Shaping a nanobody against a YgiT-type zinc finger protein

A surface that mixes oily and polar side chains poses a chemical problem: a binder must cover the nonpolar parts without stranding polar groups away from water. This site, on a YgiT-type zinc finger domain-containing protein from the Terrabacteria group, spread such a mixture over helix, strands and loops. All structures and binding effects described here were predicted, not measured.

Target sequence: MKTCPLCGGELEEKIVTHPQEYKGKIIILENVPAELCRQCGEVLLRPDILERVQEVVWSEVAPKRTASVPVYDLAQL

Starting nanobody: QLQLVESGGGLVQAGGSMRLSCAASRNIELLEMGWHRQAPGKQRELVAKILLRSTLYADSVKGRFTISRDNTKNTVYLQMNSLKVEDTAVYYCAAINIGSMKTYWGQGTQVTVSS

Structure prediction before any mutation:
Amino acid sequence: MKTCPLCGGELEEKIVTHPQEYKGKIIILENVPAELCRQCGEVLLRPDILERVQEVVWSEVAPKRTASVPVYDLAQL
Amino acid sequence: QLQLVESGGGLVQAGGSMRLSCAASRNIELLEMGWHRQAPGKQRELVAKILLRSTLYADSVKGRFTISRDNTKNTVYLQMNSLKVEDTAVYYCAAINIGSMKTYWGQGTQVTVSS
């Protein structure tokens, strides 16, 4: 995919870490191939990558490892 | 800017069928497309969504509604069969770019199911 389907701008391939919220939980997807639009800033995933994200998120596949993340409540700072 | 325009709503008798369309101003192939509805006094709820060839439906519409897409026309459809009075709502088309989690909404189309 060479041009952004949303704005027509040029796409740049990158490997990203993608956080995803689903049903109140945060899931981290590492090493995600993505296409970043230089014009509008949208981040697009190829169909094969979207299928793998769907499998993890919609089917709630168990992760092989977990990570700790800090949580801050701005109302109590 | 992606724009979504719903059409096809109106008045229909219970047991009847209706097809909604959502025309997008841009290519939608890589977007999660969906239909949501909001009945008077209720919160907006997911009805159906489609990403690539996979679909997901609310339990209340399974077996009666079918979401589909035609990427060459940048259009998403909701075929609604065996309509019930409870299906009366404003139906909204939604598009989500999974990569950025940005959501785009249409303005909605009224569906009224009379007994």
């Amino acid at each position: 995919m060479k041009t952004c389907p949303l704005c027509g701008g040029e796409l740049e391939e990158k490997i990203v870490t993608h956080p995803q919220e689903y049903k109140g939980k945060i899931i981290i997807l590492e090493n995600v191939p993505a296409e970043l639009c230089r014009q509008c800033g949208e981040v697009l995933l190829r169909p094969d990558i979207l299928e793998r994200v769907q499998e993890v998120v919609w089917s709630e596949v168990a992760p092989k490892r977990t990570a700790s993340v800090p949580v801050y409540d701005l109302a109590q700072l | 800017q992606l724009q979504l325009v719903e059409s096809g709503g109106g008045l229909v008798q219970a047991g009847g069928s209706m097809r909604l369309s959502c025309a997008a101003s841009r290519n939608i192939e890589l977007l999660e497309m969906g239909w949501h509805r909001q009945a008077p006094g209720k919160q907006r709820e997911l009805v159906a969504k489609i990403l690539l060839r996979s679909t997901l439906y609310a339990d209340s519409v399974k077996g009666r509604f079918t979401i589909s897409r035609d990427n060459t026309k940048n259009t998403v459809y909701l075929q609604m069969n065996s309509l019930k009075v409870e299906d009366t709502a404003v139906y909204y088309c939604a598009a989500i770019n999974i990569g950025s989690m940005k959501t785009y909404w249409g303005q909605g189309t009224q569906v009224t199911v009379s007994s």

Numbering runs sequentially along each chain, without an antibody scheme. Every substitution was in the nanobody, and each variant was compared with the baseline, the best design up to that point.

The first variant changed Lys49 to Phe in CDR2, where the lysine lay against target Trp58. With this substitution, predicted binding held steady, and the starting design remained the baseline. Phe49 also met target Trp58, while binder Leu51 lost contact with it, suggesting an even trade.

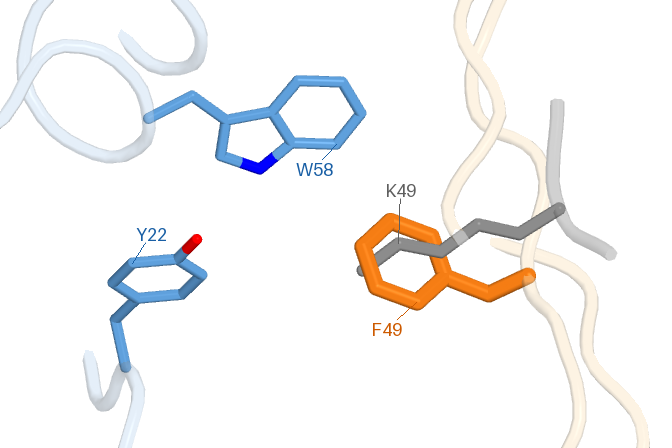
Lys49 to Phe near target Tyr22 and Trp58, with the old side chain gray, the new one orange and target residues blue. Each close-up shows one of several predicted models, with close polar atoms joined by dashes; only those that persist from model to model count as bonds in the text.

Ile98 to Phe altered a CDR3 residue that touched target Leu50 and made a backbone hydrogen bond to target His18. In this variant, predicted recognition was far better, and it became the baseline. The ring reached target Gln20, Tyr22, Leu50, Val53 and Val57, and binder Glu32 and Lys49 gained hydrogen bonds to target Tyr22. Filling this largely nonpolar patch probably outweighed losing the bond to target His18 and another between binder Tyr104 and target Glu42.

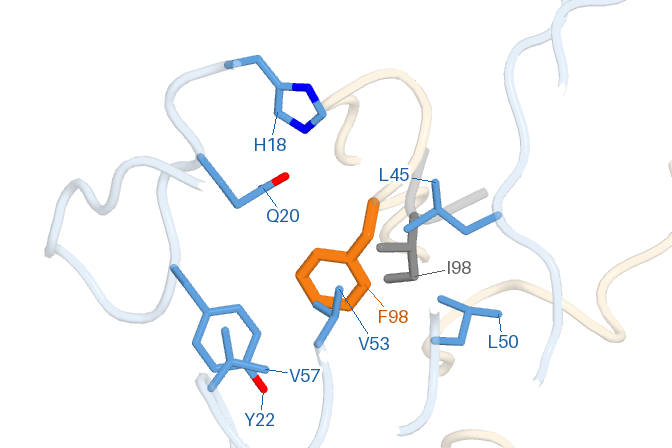
Ile98 to Phe among target Gln20, Tyr22, Leu50, Val53 and Val57.

Ser54 to Leu, Gly99 to Met and Met101 to Leu came together. Ser54 had rested on target Trp58, Gly99 had grazed target His18 and Val43 through Leu45, and Met101 had met target His18 and Pro19. The variant was predicted to bind far worse and was dropped. Leu54 reached target Gln54 and Trp58, Met99 pressed on target His18 and Leu45, and Leu101 made little contact. Binder Glu32 lost its hydrogen bonds to target Tyr22 and Trp58, a plausible cost that could not be assigned to one substitution.

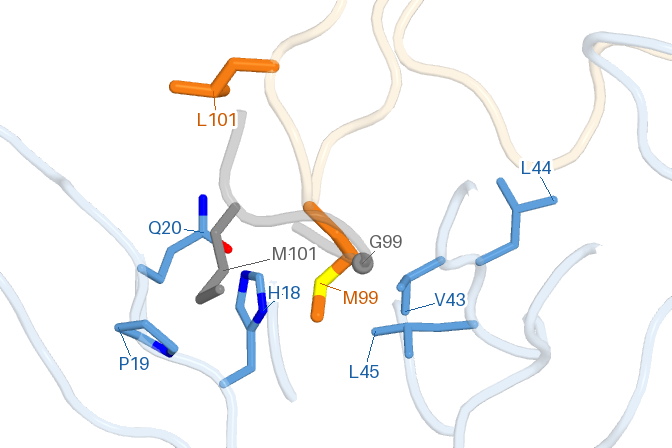
Gly99 to Met and Met101 to Leu near target His18, Pro19, Gln20 and Leu45.

Leu51 to Phe enlarged a residue lying against target Gln54 and Trp58, with a backbone hydrogen bond to the former. Introducing it gave much looser predicted binding, so leucine stayed. Phe51 kept those contacts and added target Leu50, but binder Phe98 lost that same partner, and binder Asn97 lost its bond to the target Val43 backbone. The extra bulk may have unsettled CDR3.

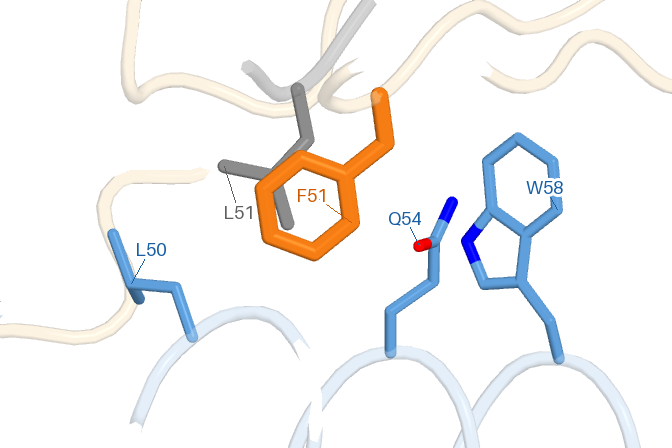
Leu51 to Phe beside target Leu50, Gln54 and Trp58.

Leu56 to Ala shortened another neighbor of target Trp58. Predicted recognition was intact, and the baseline did not change. Alanine still touched the tryptophan, so the rest of the leucine probably contributed little.

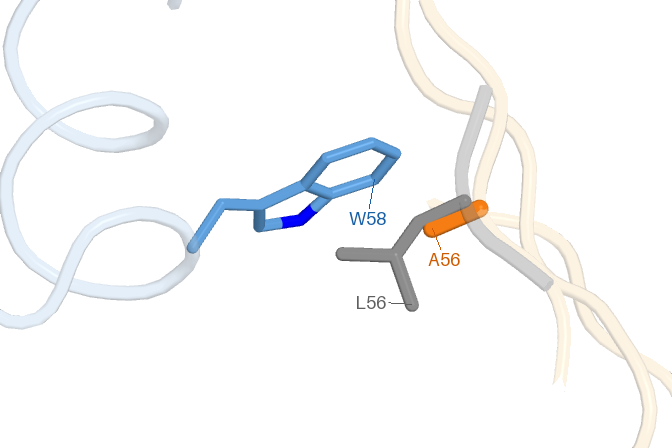
Leu56 to Ala beside target Trp58.

Phe98 to Leu replaced the ring that spanned target Gln20, Tyr22, Leu50, Val53 and Val57. This variant was predicted to bind worse, and phenylalanine was retained. Leucine no longer reached target Gln20 or Val57, suggesting that size and shape mattered as well as nonpolar character.

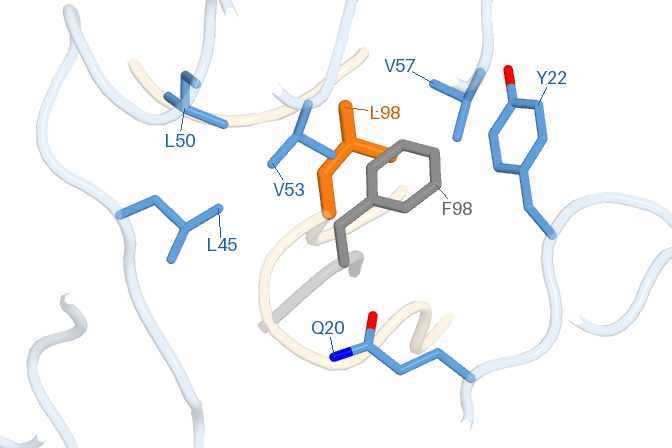
Phe98 to Leu among target Gln20, Tyr22, Leu50, Val53 and Val57.

The next variant combined Leu51 to Tyr, Ile96 to Ala and Phe98 to Glu. Leu51 had contacted target Gln54 and Trp58, Ile96 target Tyr22, and Phe98 the nonpolar patch. With these substitutions, predicted binding was far looser, and none was kept. No reliable bound arrangement emerged. Burying a charge in the patch would probably be costly, though the three effects could not be separated.

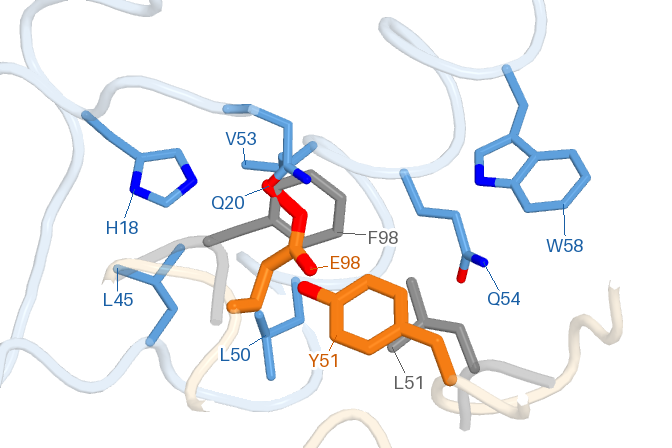
Phe98 to Glu and Leu51 to Tyr near target Gln20, Leu50, Val53, Gln54 and Trp58.

Ser54 to Gly, Ile96 to Tyr and Met101 to Gly changed residues that touched, respectively, target Trp58, target Tyr22, and target His18 and Pro19. Predicted recognition was far better, and all three joined Phe98 in the baseline. Tyr96 lay along target Gln20, Glu21 and Tyr22, hydrogen bonding to the glutamine and to the glutamate's backbone, while both glycines made only glancing contact. Binder Phe98 gained a backbone hydrogen bond to target Gln20. Target Lys23 formed a salt bridge with binder Glu32 and no longer sat near the like charge of binder Lys49. Better polar pairing plausibly helped, but no single substitution could take the credit.

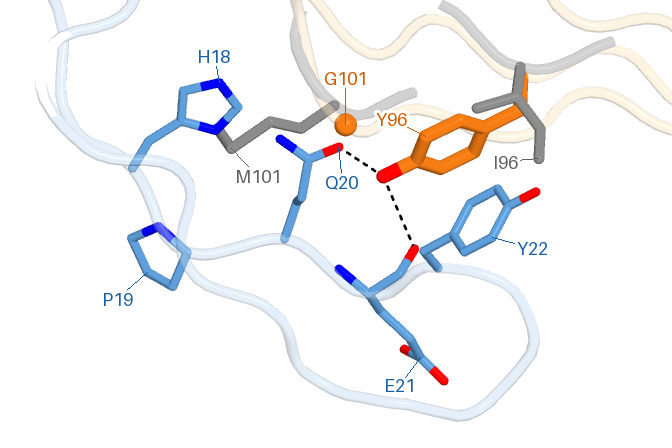
Ile96 to Tyr and Met101 to Gly along target His18 through Tyr22.

Phe98 to Ser put a small polar group in place of the ring, which now contacted target Tyr22, Leu50, Val53 and Val57. The variant was expected to bind far worse and was set aside. It could not be placed on the target with confidence, probably because serine left the patch unfilled.

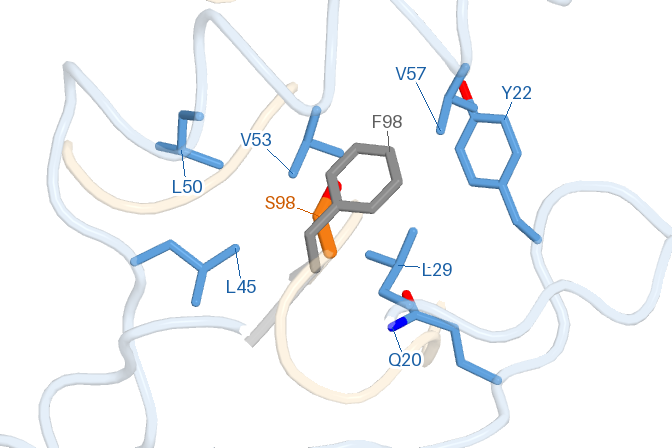
Phe98 to Ser, overlaid on the baseline pose, near target Tyr22, Leu50, Val53 and Val57.

Arg26 to Tyr, Phe98 to Gln and Ser100 to His followed. Arg26 in CDR1 had touched target Leu6 and paired with target Glu42, Phe98 had filled the patch, and Ser100 had brushed target His18 and Val43. Together they gave far looser predicted binding and were discarded. The model was too uncertain to supply contacts. Losing the ring may have been enough, although the other substitutions could have contributed.

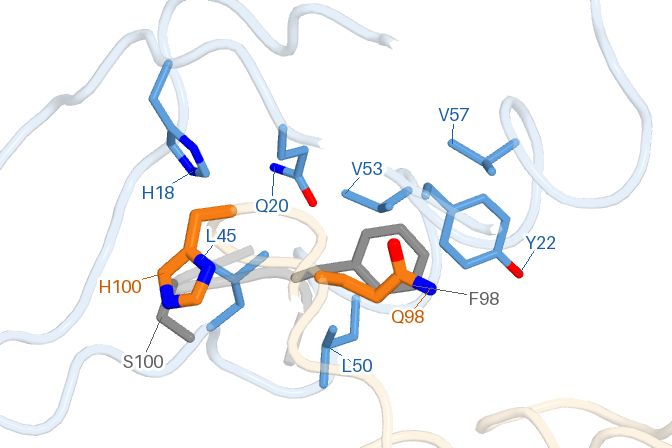
Phe98 to Gln and Ser100 to His, overlaid on the baseline pose, near target His18, Tyr22, Leu50 and Val53.

Glu32 to Trp, Lys49 to Val and Leu56 to Ile all changed neighbors of target Trp58. Glu32 had hydrogen bonded to it and paired with target Lys23, and both Glu32 and Lys49 had bonded to target Tyr22. Predicted recognition was far poorer, and the baseline stood. No dependable complex was found, perhaps because nonpolar replacements dismantled this polar network.

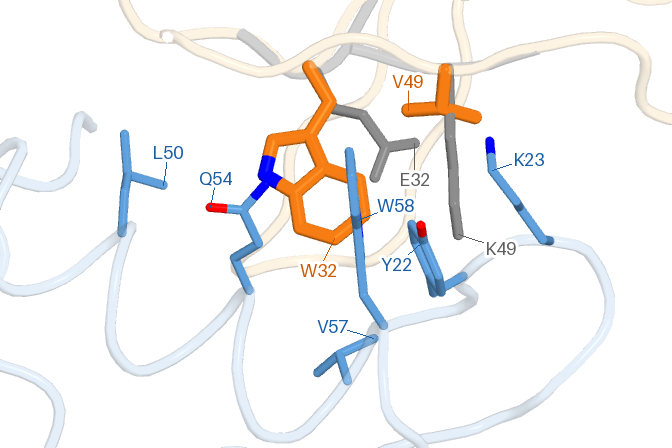
Glu32 to Trp and Lys49 to Val, overlaid on the baseline pose, near target Tyr22, Lys23 and Trp58.

Tyr96 to Trp, Phe98 to Met and Gly101 to Arg reworked CDR3. Tyr96 had followed target Gln20 through Tyr22, Phe98 had occupied the patch, and Gly101 had skimmed target His18, Gln20 and Glu21. This variant was predicted to bind far worse and was not kept. Its placement was uncertain, so lost hydrogen bonds, poorer filling and crowding all remained possible causes.

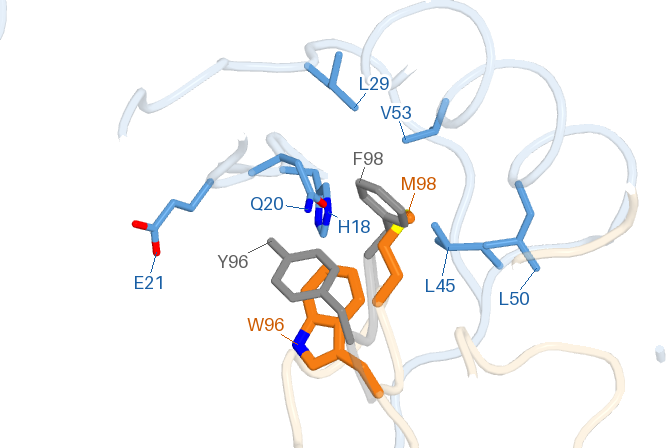
Phe98 to Met and Tyr96 to Trp near target Gln20, Glu21, Leu50 and Val53.

Asn97 to Leu removed an amide that hydrogen bonded to target Glu42 and the target Val43 backbone. With leucine there, modelled binding was much looser, so asparagine stayed. Leu97 leaned on target Leu6 and Glu42, the nanobody shifted, and binder Arg26 lost its salt bridge. Since the two side chains are similar in size, the hydrogen bonds had probably held the loop in register.

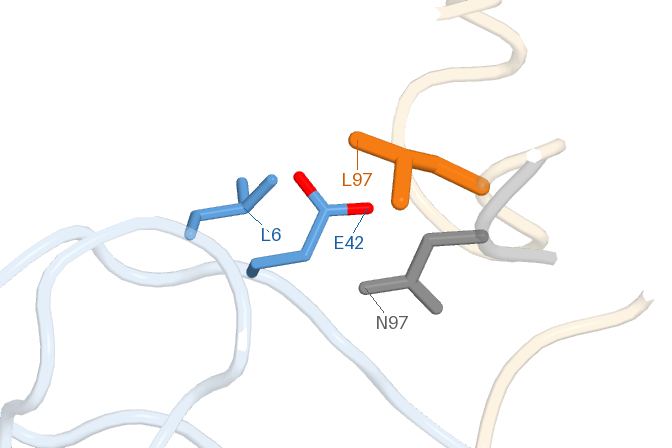
Asn97 to Leu beside target Leu6 and Glu42, with the baseline overlaid on the variant's pose.

Asn27 to Ile changed a residue in faint contact with target Pro5 and Leu6. Predicted recognition was about the same, leaving the baseline in place. Ile27 settled against target Pro5, but packing was lost between binder Leu30 and target Leu44 and between binder Tyr96 and target Gln20, possibly cancelling any gain.

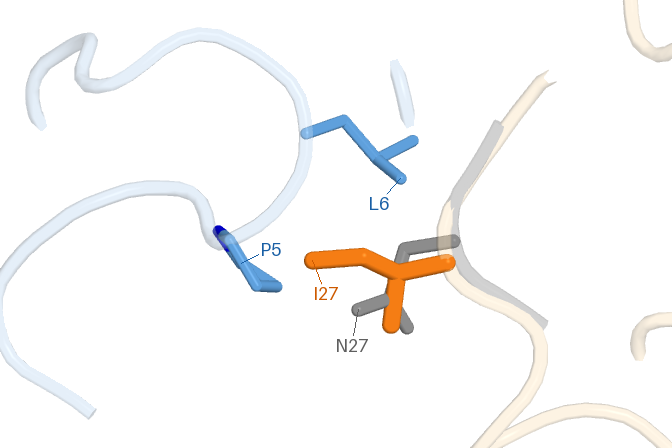
Asn27 to Ile beside target Pro5 and Leu6.

Leu56 to Glu placed a charge where leucine met target Trp58. The variant was expected to bind about as well and was not adopted. Glutamate kept the contact, as alanine had, suggesting a partly exposed position where a charge could stay hydrated.

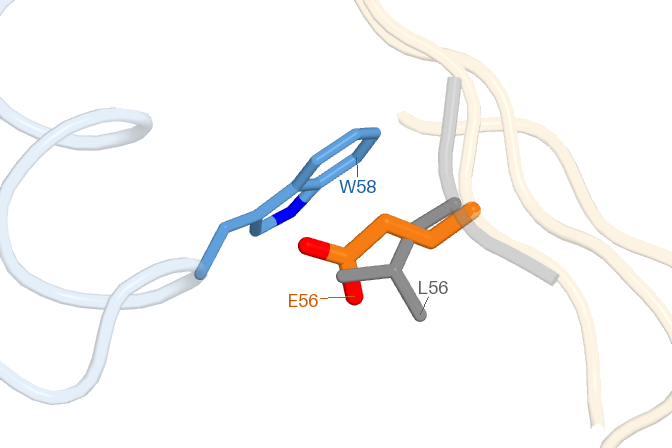
Leu56 to Glu beside target Trp58.

Arg53 to Ser removed the salt bridge partner of target Glu51. With this substitution, predicted binding stayed level, and the baseline was unchanged. Serine made no lasting target contact. The bridge was probably worth little, as often happens where water competes for both charges.

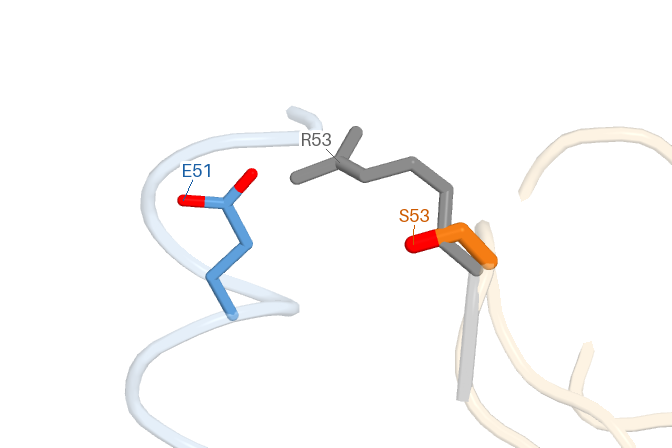
Arg53 to Ser near target Glu51.

Ile50 to Leu moved a branch in a side chain that scarcely reached target Trp58. Predicted recognition was far poorer, and isoleucine was retained. There was no trustworthy bound model, and the original contacts did not explain the result. Ile50 may have supported the shape of CDR2.

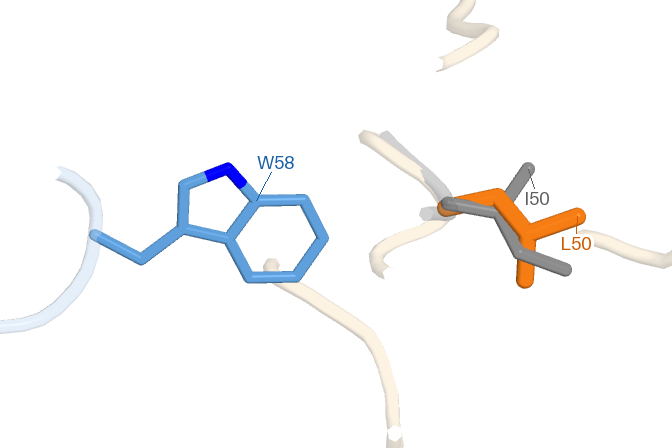
Ile50 to Leu, overlaid on the baseline pose, near target Trp58.

Glu32 to Leu removed the carboxylate that linked target Tyr22, Lys23 and Trp58. This variant was predicted to bind far worse and was dropped. It had no well-defined position on the target. Leucine can form neither the hydrogen bonds nor the salt bridge, which supported the inference that this network mattered.

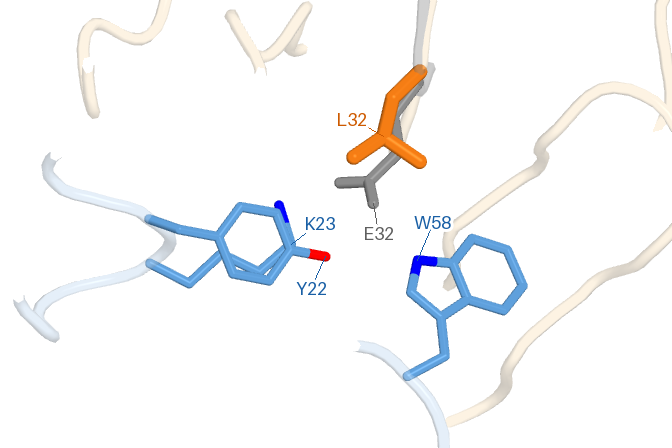
Glu32 to Leu, overlaid on the baseline pose, near target Tyr22, Lys23 and Trp58.

Leu52 to Asp changed a residue nestled against target Pro47, Leu50 and Glu51. Introducing it gave far looser predicted binding, so leucine stayed. No convincing complex emerged. Aspartate probably sacrificed nonpolar packing while bringing a like charge toward target Glu51.

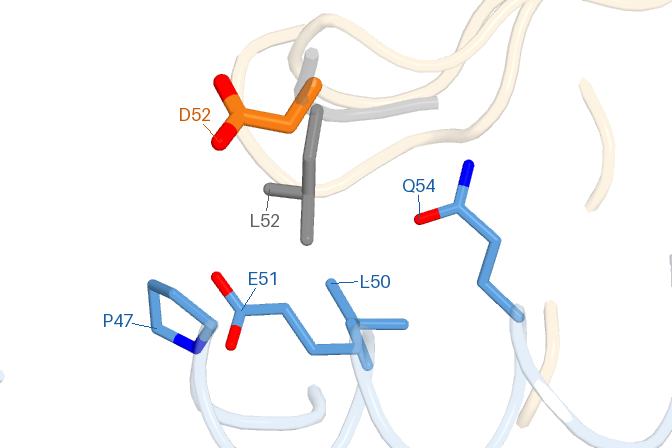
Leu52 to Asp, overlaid on the baseline pose, near target Pro47, Leu50, Glu51 and Gln54.

The best design overall carried Ser54 to Gly, Ile96 to Tyr, Ile98 to Phe and Met101 to Gly. It had a confidently modelled interface and was predicted to bind far better than the starting nanobody.

Final sequence: QLQLVESGGGLVQAGGSMRLSCAASRNIELLEMGWHRQAPGKQRELVAKILLRGTLYADSVKGRFTISRDNTKNTVYLQMNSLKVEDTAVYYCAAYNFGSGKTYWGQGTQVTVSS

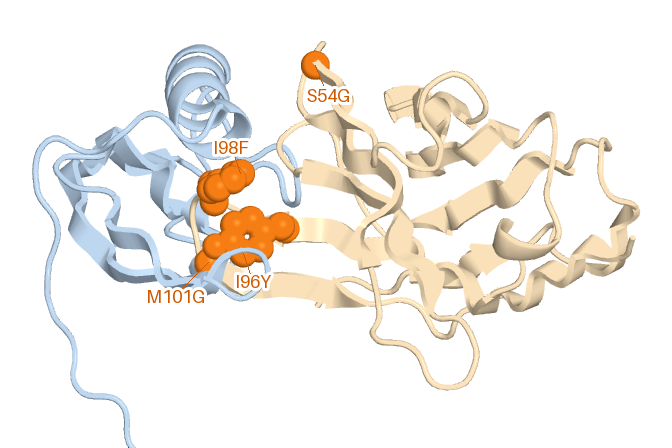
The final complex, with the target pale blue, the binder pale orange and side chains that differ from the start as orange spheres.

The predictions favored a binder with phenylalanine at position 98, covering target Tyr22, Leu50, Val53 and Val57, and specific polar partners around it: Glu32 for target Tyr22, Lys23 and Trp58, and Asn97 for target Glu42 and the Val43 backbone. Tyr96 along target Gln20 through Tyr22 was favored too, though only tested as an addition alongside glycines at 54 and 101. In CDR2, the preference was for aliphatic Ile50, Leu51 and Leu52, with the leucines against the target helix.

Binder positions 27, 53 and 56 tolerated the single substitutions tried, as did 49 in the starting design. The predictions argued against a smaller or polar residue at 98, nonpolar replacements at 32 or 97, an aromatic ring at 51, a negative charge at 52, and even a change of branching at 50.